# Greasing a Groove Ringed with Lysines: A Binder for Ribosome-Binding Factor A

Some protein surfaces ask for two things at once. This one offers a greasy groove, lined with leucine, methionine, isoleucine and phenylalanine, with a bank of lysines alongside. A binder needs oily side chains to fill the groove, yet it must also cope with all that positive charge. Which positions should do which job?

The target is ribosome-binding factor A, a bacterial protein that helps mature the small ribosomal subunit. The binder is a 65-residue minibinder whose two helices both face the target. Every structure and outcome here is a computer prediction, and none has been tested at the bench.

Target sequence: MNEKYYRSIRISEVLKKEISYIFLKKINDPRIIKSMLTVLDIKLSKDLSNANIYIGFMTENNKDICNKTIKIVQNCAGYIRSLLSKKIQLRITPILNFKHDTSFSTGNYISNIINQIKNN

Starting binder: DEEEREENLALLEELEKKLSKAMSERAEVEASSSLSPEKKERILRSYDFLIFILNQQIDIIRAHQ

Modelled complex:
């Protein structure tokens, strides 16, 4: 594998970890219920200028609440991006696009991951 | 900074307590003989979701310590 491929994977992993921490510790908007959302995945554009951040919600039955929360989180994107730029040594910090990941509604994937955690 | 570390340690303890409670409650549901198989599966899936989120949050806090 080449050096750019390994760097892209490392950047995505670092972004996921830091954005998750920012949600948990640095976002104080009361409309964002921290115990009910998680960052599932981040997909970077090839030029690293944009990142799609996929958010899973604990309660998938209330689509309106999930959509409103995504809009509120997106309104915080500039703040989150500024925090990332202070922690991560990138030439340009990517523009952040938050998206609802509905794959949680299928359930089996998450159950398998949780069973693996319990056996460790 | 030291204040944030103390906050994170307290949060970690809280998350670990919530995780232990969720796992205990899940075990009680799994052992139940009074729930229909369909209702049992739905409730267990909800606990599996909660347990997944709590484990992710614990991992995030531990990684920043």
């Amino acid at each position: 594998m080449n050096e750019k491929y390994y760097r892209s994977i490392r950047i995505s992993e670092v972004l996921k970890k830091e954005i998750s921490y920012i949600f948990l510790k640095k976002i104080n908007d009361p409309r964002i219920i921290k115990s009910m959302l998680t960052v599932l995945d981040i997909k970077l554009s090839k030029d690293l200028s944009n990142a799609n951040i996929y958010i899973g919600f604990m309660t998938e039955n209330n689509k309106d609440i999930c959509n409103k929360t995504i809009k509120i989180v997106q309104n915080c994107a500039g703040y989150i991006r500024s925090l990332l730029s202070k922690k991560i040594q990138l030439r340009i910090t990517p523009i952040l696009n938050f998206k609802h990941d509905t794959s949680f509604s299928t359930g089996n994937y998450i159950s398998n991951i949780i069973n693996q955690i319990k056996n460790n | 900074d030291e204040e944030e570390r103390e906050e994170n340690l307290a949060l970690l303890e809280e998350l670990e307590k919530k995780l232990s409670k969720a796992m205990s409650e899940r075990a009680e549901v799994e052992a139940s003989s009074s729930l229909s198989p369909e209702k049992k599966e739905r409730i267990l899936r909800s606990y599996d979701f909660l347990i997944f989120i709590l484990n992710q949050q614990i991992d995030i806090i531990r990684a920043h310590q």

Each step tries one mutation on the incumbent, the best design so far. The starting binder is the first incumbent.

## Step 1: I60P

What happens when Ile60, late in helix 2 of the binder, becomes proline?

Result: I60P is computed to be strongly unfavorable, and the incumbent stays. Ile60 packs against the target's Ser20 and Tyr21. With proline, the model finds no binding arrangement it trusts. A likely reason is that proline disrupts helices, so the damage may go beyond one lost side chain.

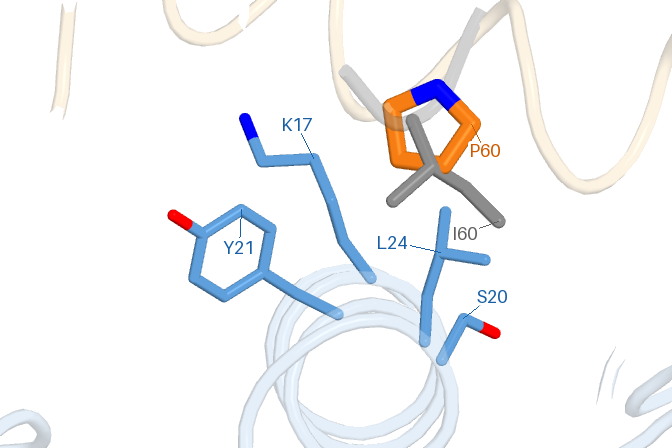
Close-up of I60P laid onto the earlier design's pose, near target Lys17, Ser20, Tyr21 and Leu24, with the old side chain gray, the new one orange and the target's residues blue. In every panel, a dashed line is a polar contact in that particular model; the description keeps to bonds found in a majority of the models.

## Step 2: L19Q

Can Leu19, in helix 1 of the binder, be swapped for the polar glutamine?

Result: L19Q is predicted to be harmless but no better, so the incumbent is unchanged. Leu19 has no lasting contact with the target, and Gln19 only grazes Ile117. Binder residues Met23 and Phe52 pick up contacts with Ile117 and Tyr109, without a predicted benefit. With so little at stake at position 19, a neutral result is unsurprising.

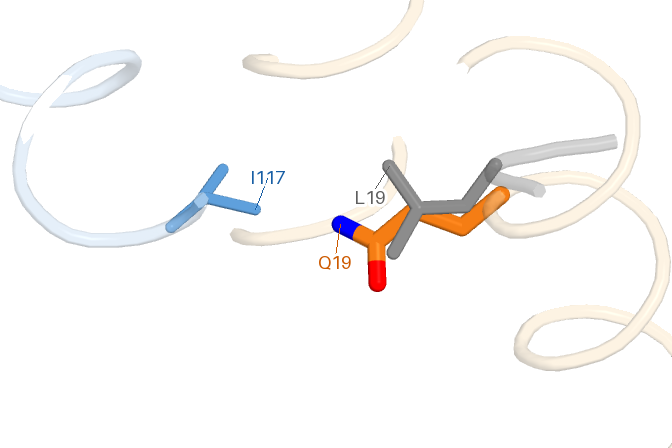
Close-up of L19Q beside target Ile117.

## Step 3: R26Q

Does it matter if Arg26, at the far end of helix 1, gives up its charge to become glutamine?

Result: the calculation neither favors nor disfavors R26Q, and the incumbent holds. Arg26 sits near the target's Lys118, which is also positive. Gln26 removes that mismatch but makes only a glancing contact with the lysine. The repulsion was probably weak to begin with.

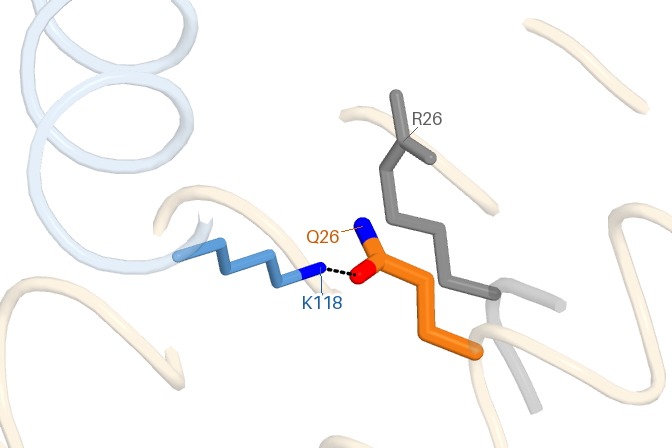
Close-up of R26Q beside target Lys118.

## Step 4: Q57Y

Gln57 lies in the middle of the binding stretch of helix 2. What does a larger, aromatic tyrosine do there?

Result: Q57Y is expected to leave affinity about where it was, and the incumbent remains. Gln57 packs on the target's Leu24, and its side chain hydrogen-bonds to the backbone of Lys34. Tyr57 keeps Leu24, adds Met36 and bonds to the backbone of Leu37 instead. Elsewhere, the binder's Ile60 gains Leu24 and His64 gains packing on Glu18, while Leu11 loses Leu24 and Ile53 loses Thr38. These gains and losses may roughly cancel.

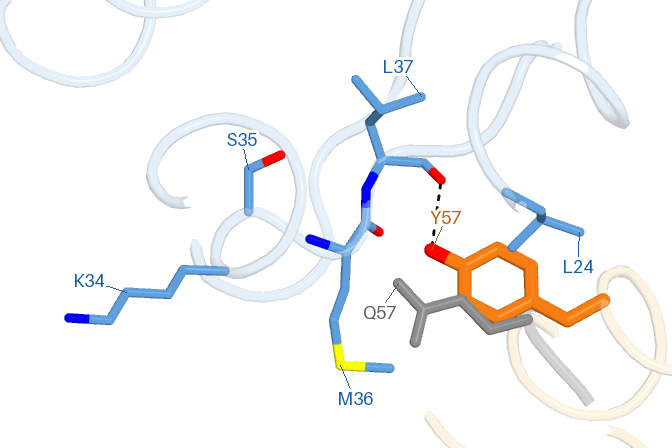
Close-up of Q57Y among target Leu24, Lys34, Ser35, Met36 and Leu37.

## Step 5: R26F

Back at position 26, what if the arginine becomes a greasy phenylalanine?

Result: R26F is also predicted to be harmless, with no gain, so the incumbent carries on. The arginine's uneasy closeness to Lys118 disappears, but Phe26 finds no lasting partner on the target. Like glutamine before it, phenylalanine suggests that this position has little influence.

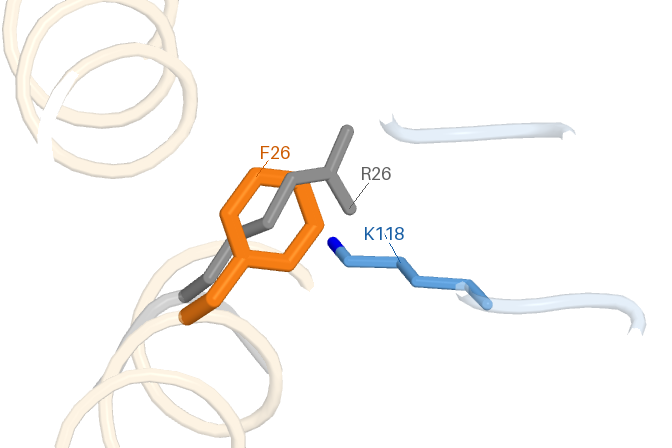
Close-up of R26F beside target Lys118.

## Step 6: L50W

Would Leu50, in helix 2, do more as the much larger tryptophan?

Result: L50W is computed to be neutral, and the incumbent keeps its place. Leu50 has no steady contact with the target at this stage, whereas Trp50 packs on Ser35. That small polar residue offers a large aromatic ring little greasy surface, which may be why the extra contact brings no predicted gain.

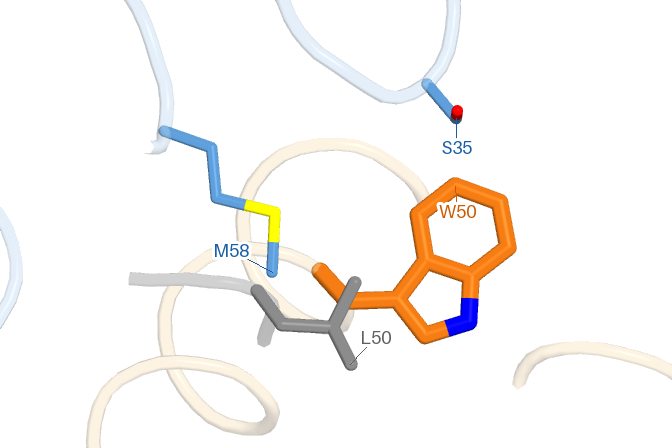
Close-up of L50W near target Ser35 and Met58.

## Step 7: N55V

Asn55 also sits in helix 2. Does the oily valine serve better?

Result: N55V makes no real difference in the calculation, and the incumbent stands. Asn55 has no steady contact, while Val55 packs on the target's Ile113, a sensible greasy pairing. The binder's Met23, Asp48 and Phe52 also gain contacts, with Ile117, Ile110 and Tyr109 respectively. The contacts alone do not explain why none of this registers as an improvement.

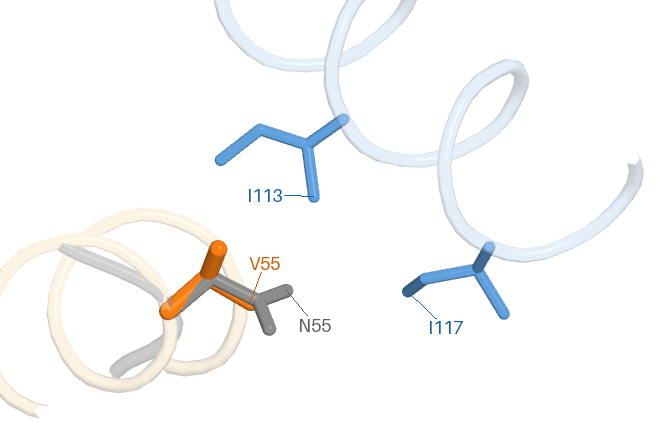
Close-up of N55V near target Ile113 and Ile117.

## Step 8: H64F

What if His64, near the end of helix 2, becomes phenylalanine?

Result: H64F is favored by the calculation and becomes the new incumbent. His64 hydrogen-bonds to the target's Glu18 and packs on Tyr21. Phe64 gives up the hydrogen bond but packs across Lys17, Glu18 and Tyr21, and the binder's Ile53 gains Met36. The broader greasy contact, especially with the aromatic Tyr21, may outweigh the lost bond.

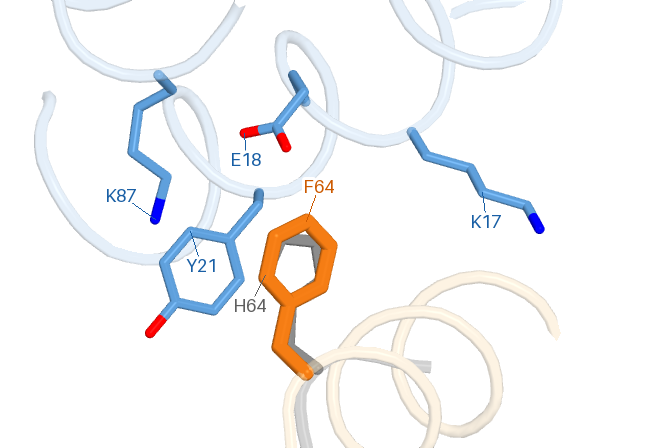
Close-up of H64F among target Lys17, Glu18, Tyr21 and Lys87.

## Step 9: I60E

With lysines nearby, could Ile60 be replaced by the negatively charged glutamate?

Result: I60E is predicted to be severely harmful, so the incumbent with Phe64 stays. In this design Ile60 packs on Lys17, Ser20 and Tyr21. With Glu60 the predicted complex loses its trustworthy pose, despite the lysine within reach. Charge probably cannot stand in for the greasy packing that isoleucine provides.

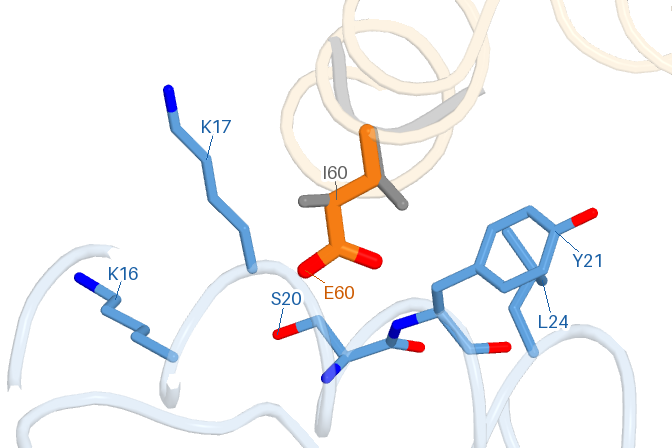
Close-up of I60E laid onto the earlier design's pose, near target Lys16, Lys17, Ser20, Tyr21 and Leu24.

## Step 10: S46Y

Does the small Ser46, early in helix 2, improve as tyrosine?

Result: S46Y is computed to be neither favorable nor unfavorable, and the incumbent is kept. Ser46 just brushes the target's Met58, and Tyr46 packs on it properly. One more contact with a single side chain may simply be too little to matter.

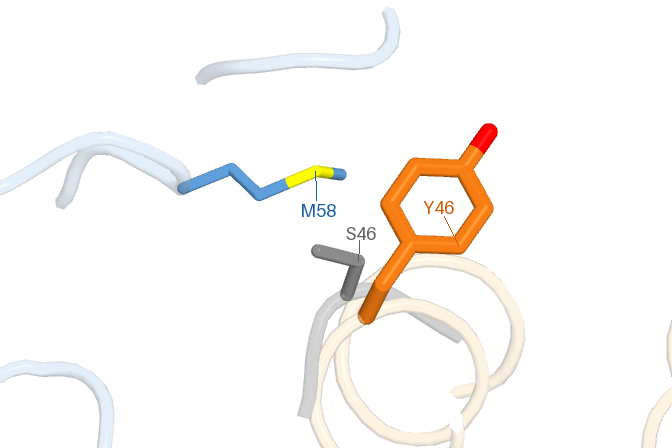
Close-up of S46Y beside target Met58.

## Step 11: F49R

Phe49 sits in helix 2, one turn before Ile53. Can a charged arginine take its place?

Result: F49R is expected to enhance affinity, and it joins Phe64 in the new incumbent. Phe49 packs on Met36, Phe57, Met58, Phe104 and Ile110 of the target. Arg49 keeps Phe104 and Ile110, adds Ser105 and hydrogen-bonds to that serine's backbone. Nearby, the binder's Leu50 and Ile53 gain Met58, and Phe52 gains Leu40. Arginine's long side chain can both pack and hydrogen-bond, which plausibly suits this spot.

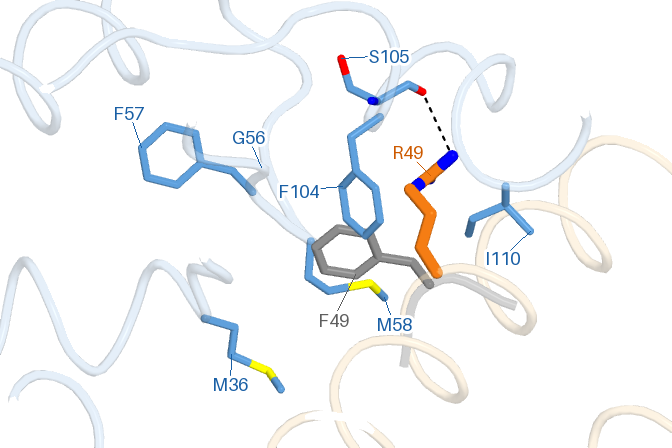
Close-up of F49R among target Met36, Gly56, Phe57, Met58, Phe104, Ser105 and Ile110.

## Step 12: F52R

Three residues further along helix 2, can Phe52 become arginine too?

Result: F52R is strongly disfavored by the calculation, leaving the incumbent in place. Phe52 packs on Thr38, Leu40, Phe104, Tyr109, Ile110 and Ile113, a mostly greasy set of target residues. Once arginine replaces it, no reliable pose emerges. A positive charge is probably a poor fit in such oily surroundings.

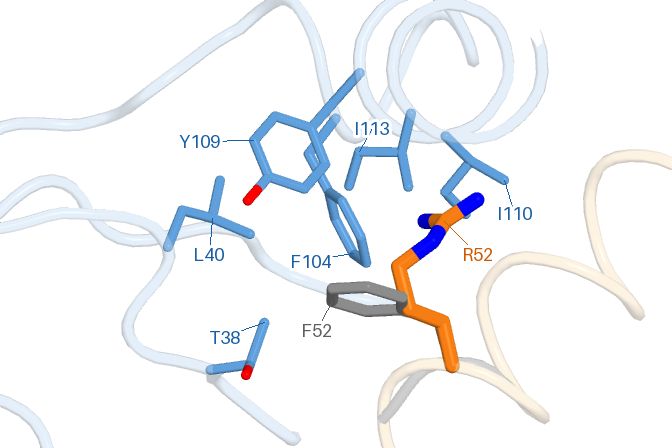
Close-up of F52R laid onto the earlier design's pose, near target Thr38, Leu40, Phe104, Tyr109, Ile110 and Ile113.

## Step 13: F64H

Now that Arg49 is in place, what happens if Phe64 goes back to histidine?

Result: F64H is predicted to be harmless, with no clear change either way, so the incumbent keeps Phe64. His64 recovers its hydrogen bond to Glu18 and still packs on Tyr21, but loses Lys17; the binder's Phe52 also loses Ile113. Polar and greasy contacts may nearly balance here, which casts some doubt on how much Phe64 contributes in this newer design.

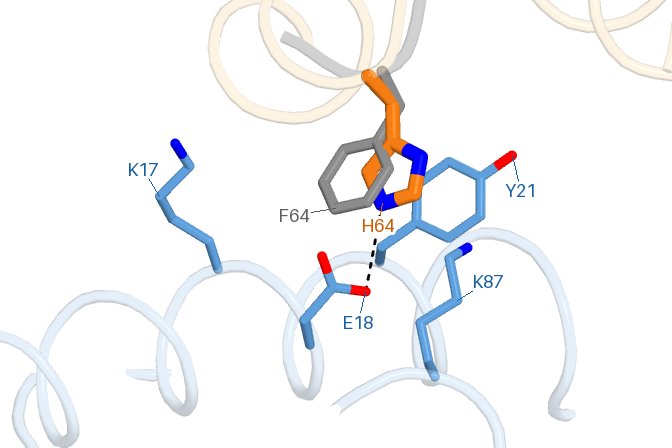
Close-up of F64H among target Lys17, Glu18, Tyr21 and Lys87.

## Step 14: E4R

Near the start of helix 1, what if the negative Glu4 becomes the positive arginine?

Result: E4R is expected to reduce affinity, and the incumbent is retained. Glu4 hydrogen-bonds to the target's Tyr21 and forms a salt bridge with Lys26. Arg4 keeps only a faint touch on Tyr21. Reversing the charge beside lysines likely trades attraction for repulsion.

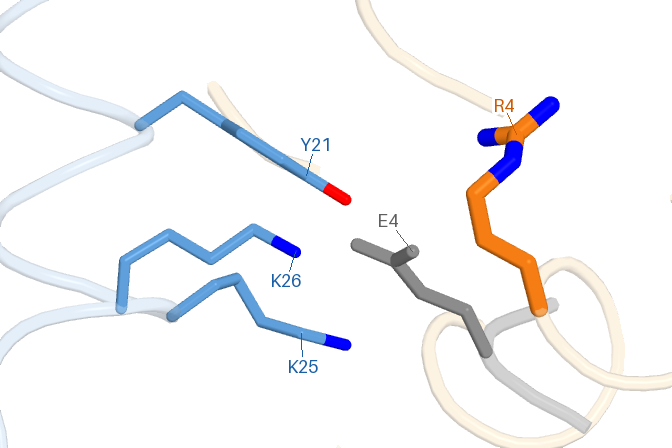
Close-up of E4R near target Tyr21, Lys25 and Lys26.

## Step 15: I61Y

Ile61 is next to Ile60 in helix 2. Is there room for tyrosine?

Result: I61Y is computed to be very unfavorable, and the incumbent survives. Ile61 packs on Tyr21, Leu24 and Lys25. With Tyr61, the model cannot place the binder with confidence. Tyrosine is bulkier and carries a polar hydroxyl, so it may not fit where isoleucine does.

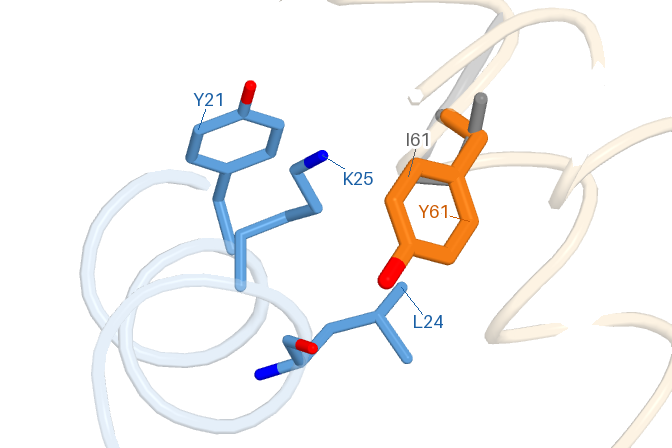
Close-up of I61Y laid onto the earlier design's pose, near target Tyr21, Leu24 and Lys25.

## Step 16: Q57V

Position 57 has already been tried as tyrosine. What about the smaller, wholly greasy valine?

Result: Q57V is predicted to be very harmful, and the incumbent does not change. Gln57 packs on Leu24 in this design, while the valine version yields no dependable pose. Valine is shorter than glutamine or tyrosine and lacks a polar group, which may count against it. Still, one modest contact does not explain so large a drop.

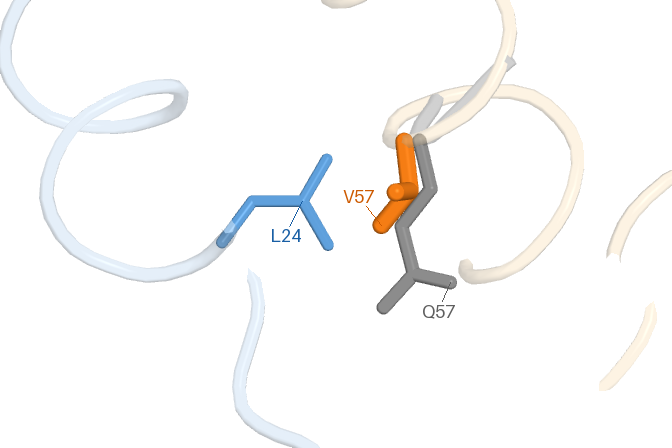
Close-up of Q57V laid onto the earlier design's pose, near target Leu24.

## Step 17: E7Q

Finally, can Glu7, in helix 1, lose its charge and become glutamine?

Result: E7Q is neutral in the calculation, so the incumbent stays as it is. Glu7 forms a salt bridge with the target's Lys25, and Gln7 barely reaches that lysine. This salt bridge seems to add little on its own, perhaps because other binder residues also contact Lys25.

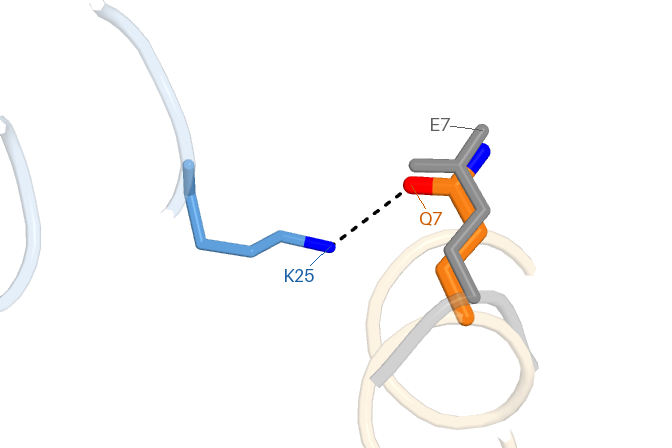
Close-up of E7Q beside target Lys25.

## The final design

The overall best is the starting binder with H64F and F49R. It is predicted to be far better than the start, with a confidently modelled interface.

Final binder: DEEEREENLALLEELEKKLSKAMSERAEVEASSSLSPEKKERILRSYDRLIFILNQQIDIIRAFQ

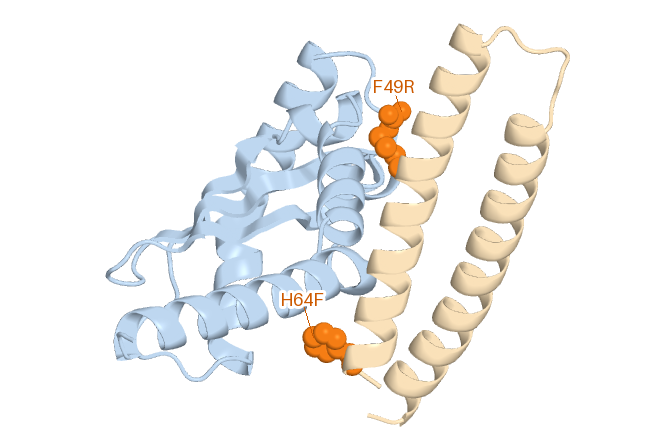
The whole final complex, with the target in pale blue, the binder in pale orange and the side chains that differ from the start as orange spheres.

## What this target wants from a binder

The predictions favor a greasy ridge along helix 2. Phe52 fills the oily groove around Leu40, Phe104 and Ile110, and arginine there is computed to be ruinous. Ile60 and Ile61 cover the stretch around Tyr21 and Leu24. Proline and glutamate fail at 60, and tyrosine fails at 61, so compact, oily side chains look safest. Ile53 packs in the same groove, but it was never varied.

Around that ridge, the needs differ. Position 49 favors arginine, which packs and hydrogen-bonds at once. Position 57 accepts glutamine or tyrosine but not valine, for reasons that remain unclear. Phenylalanine at 64 helped when it was introduced, yet histidine performed about as well once Arg49 was present.

On helix 1, a negative charge at position 4 suits the lysines, and a positive one is best avoided. The charge at position 7 appears dispensable. Changes at 19, 26, 46, 50 and 55 made little difference even when they added contacts, a reminder that more touching does not guarantee a better predicted binder.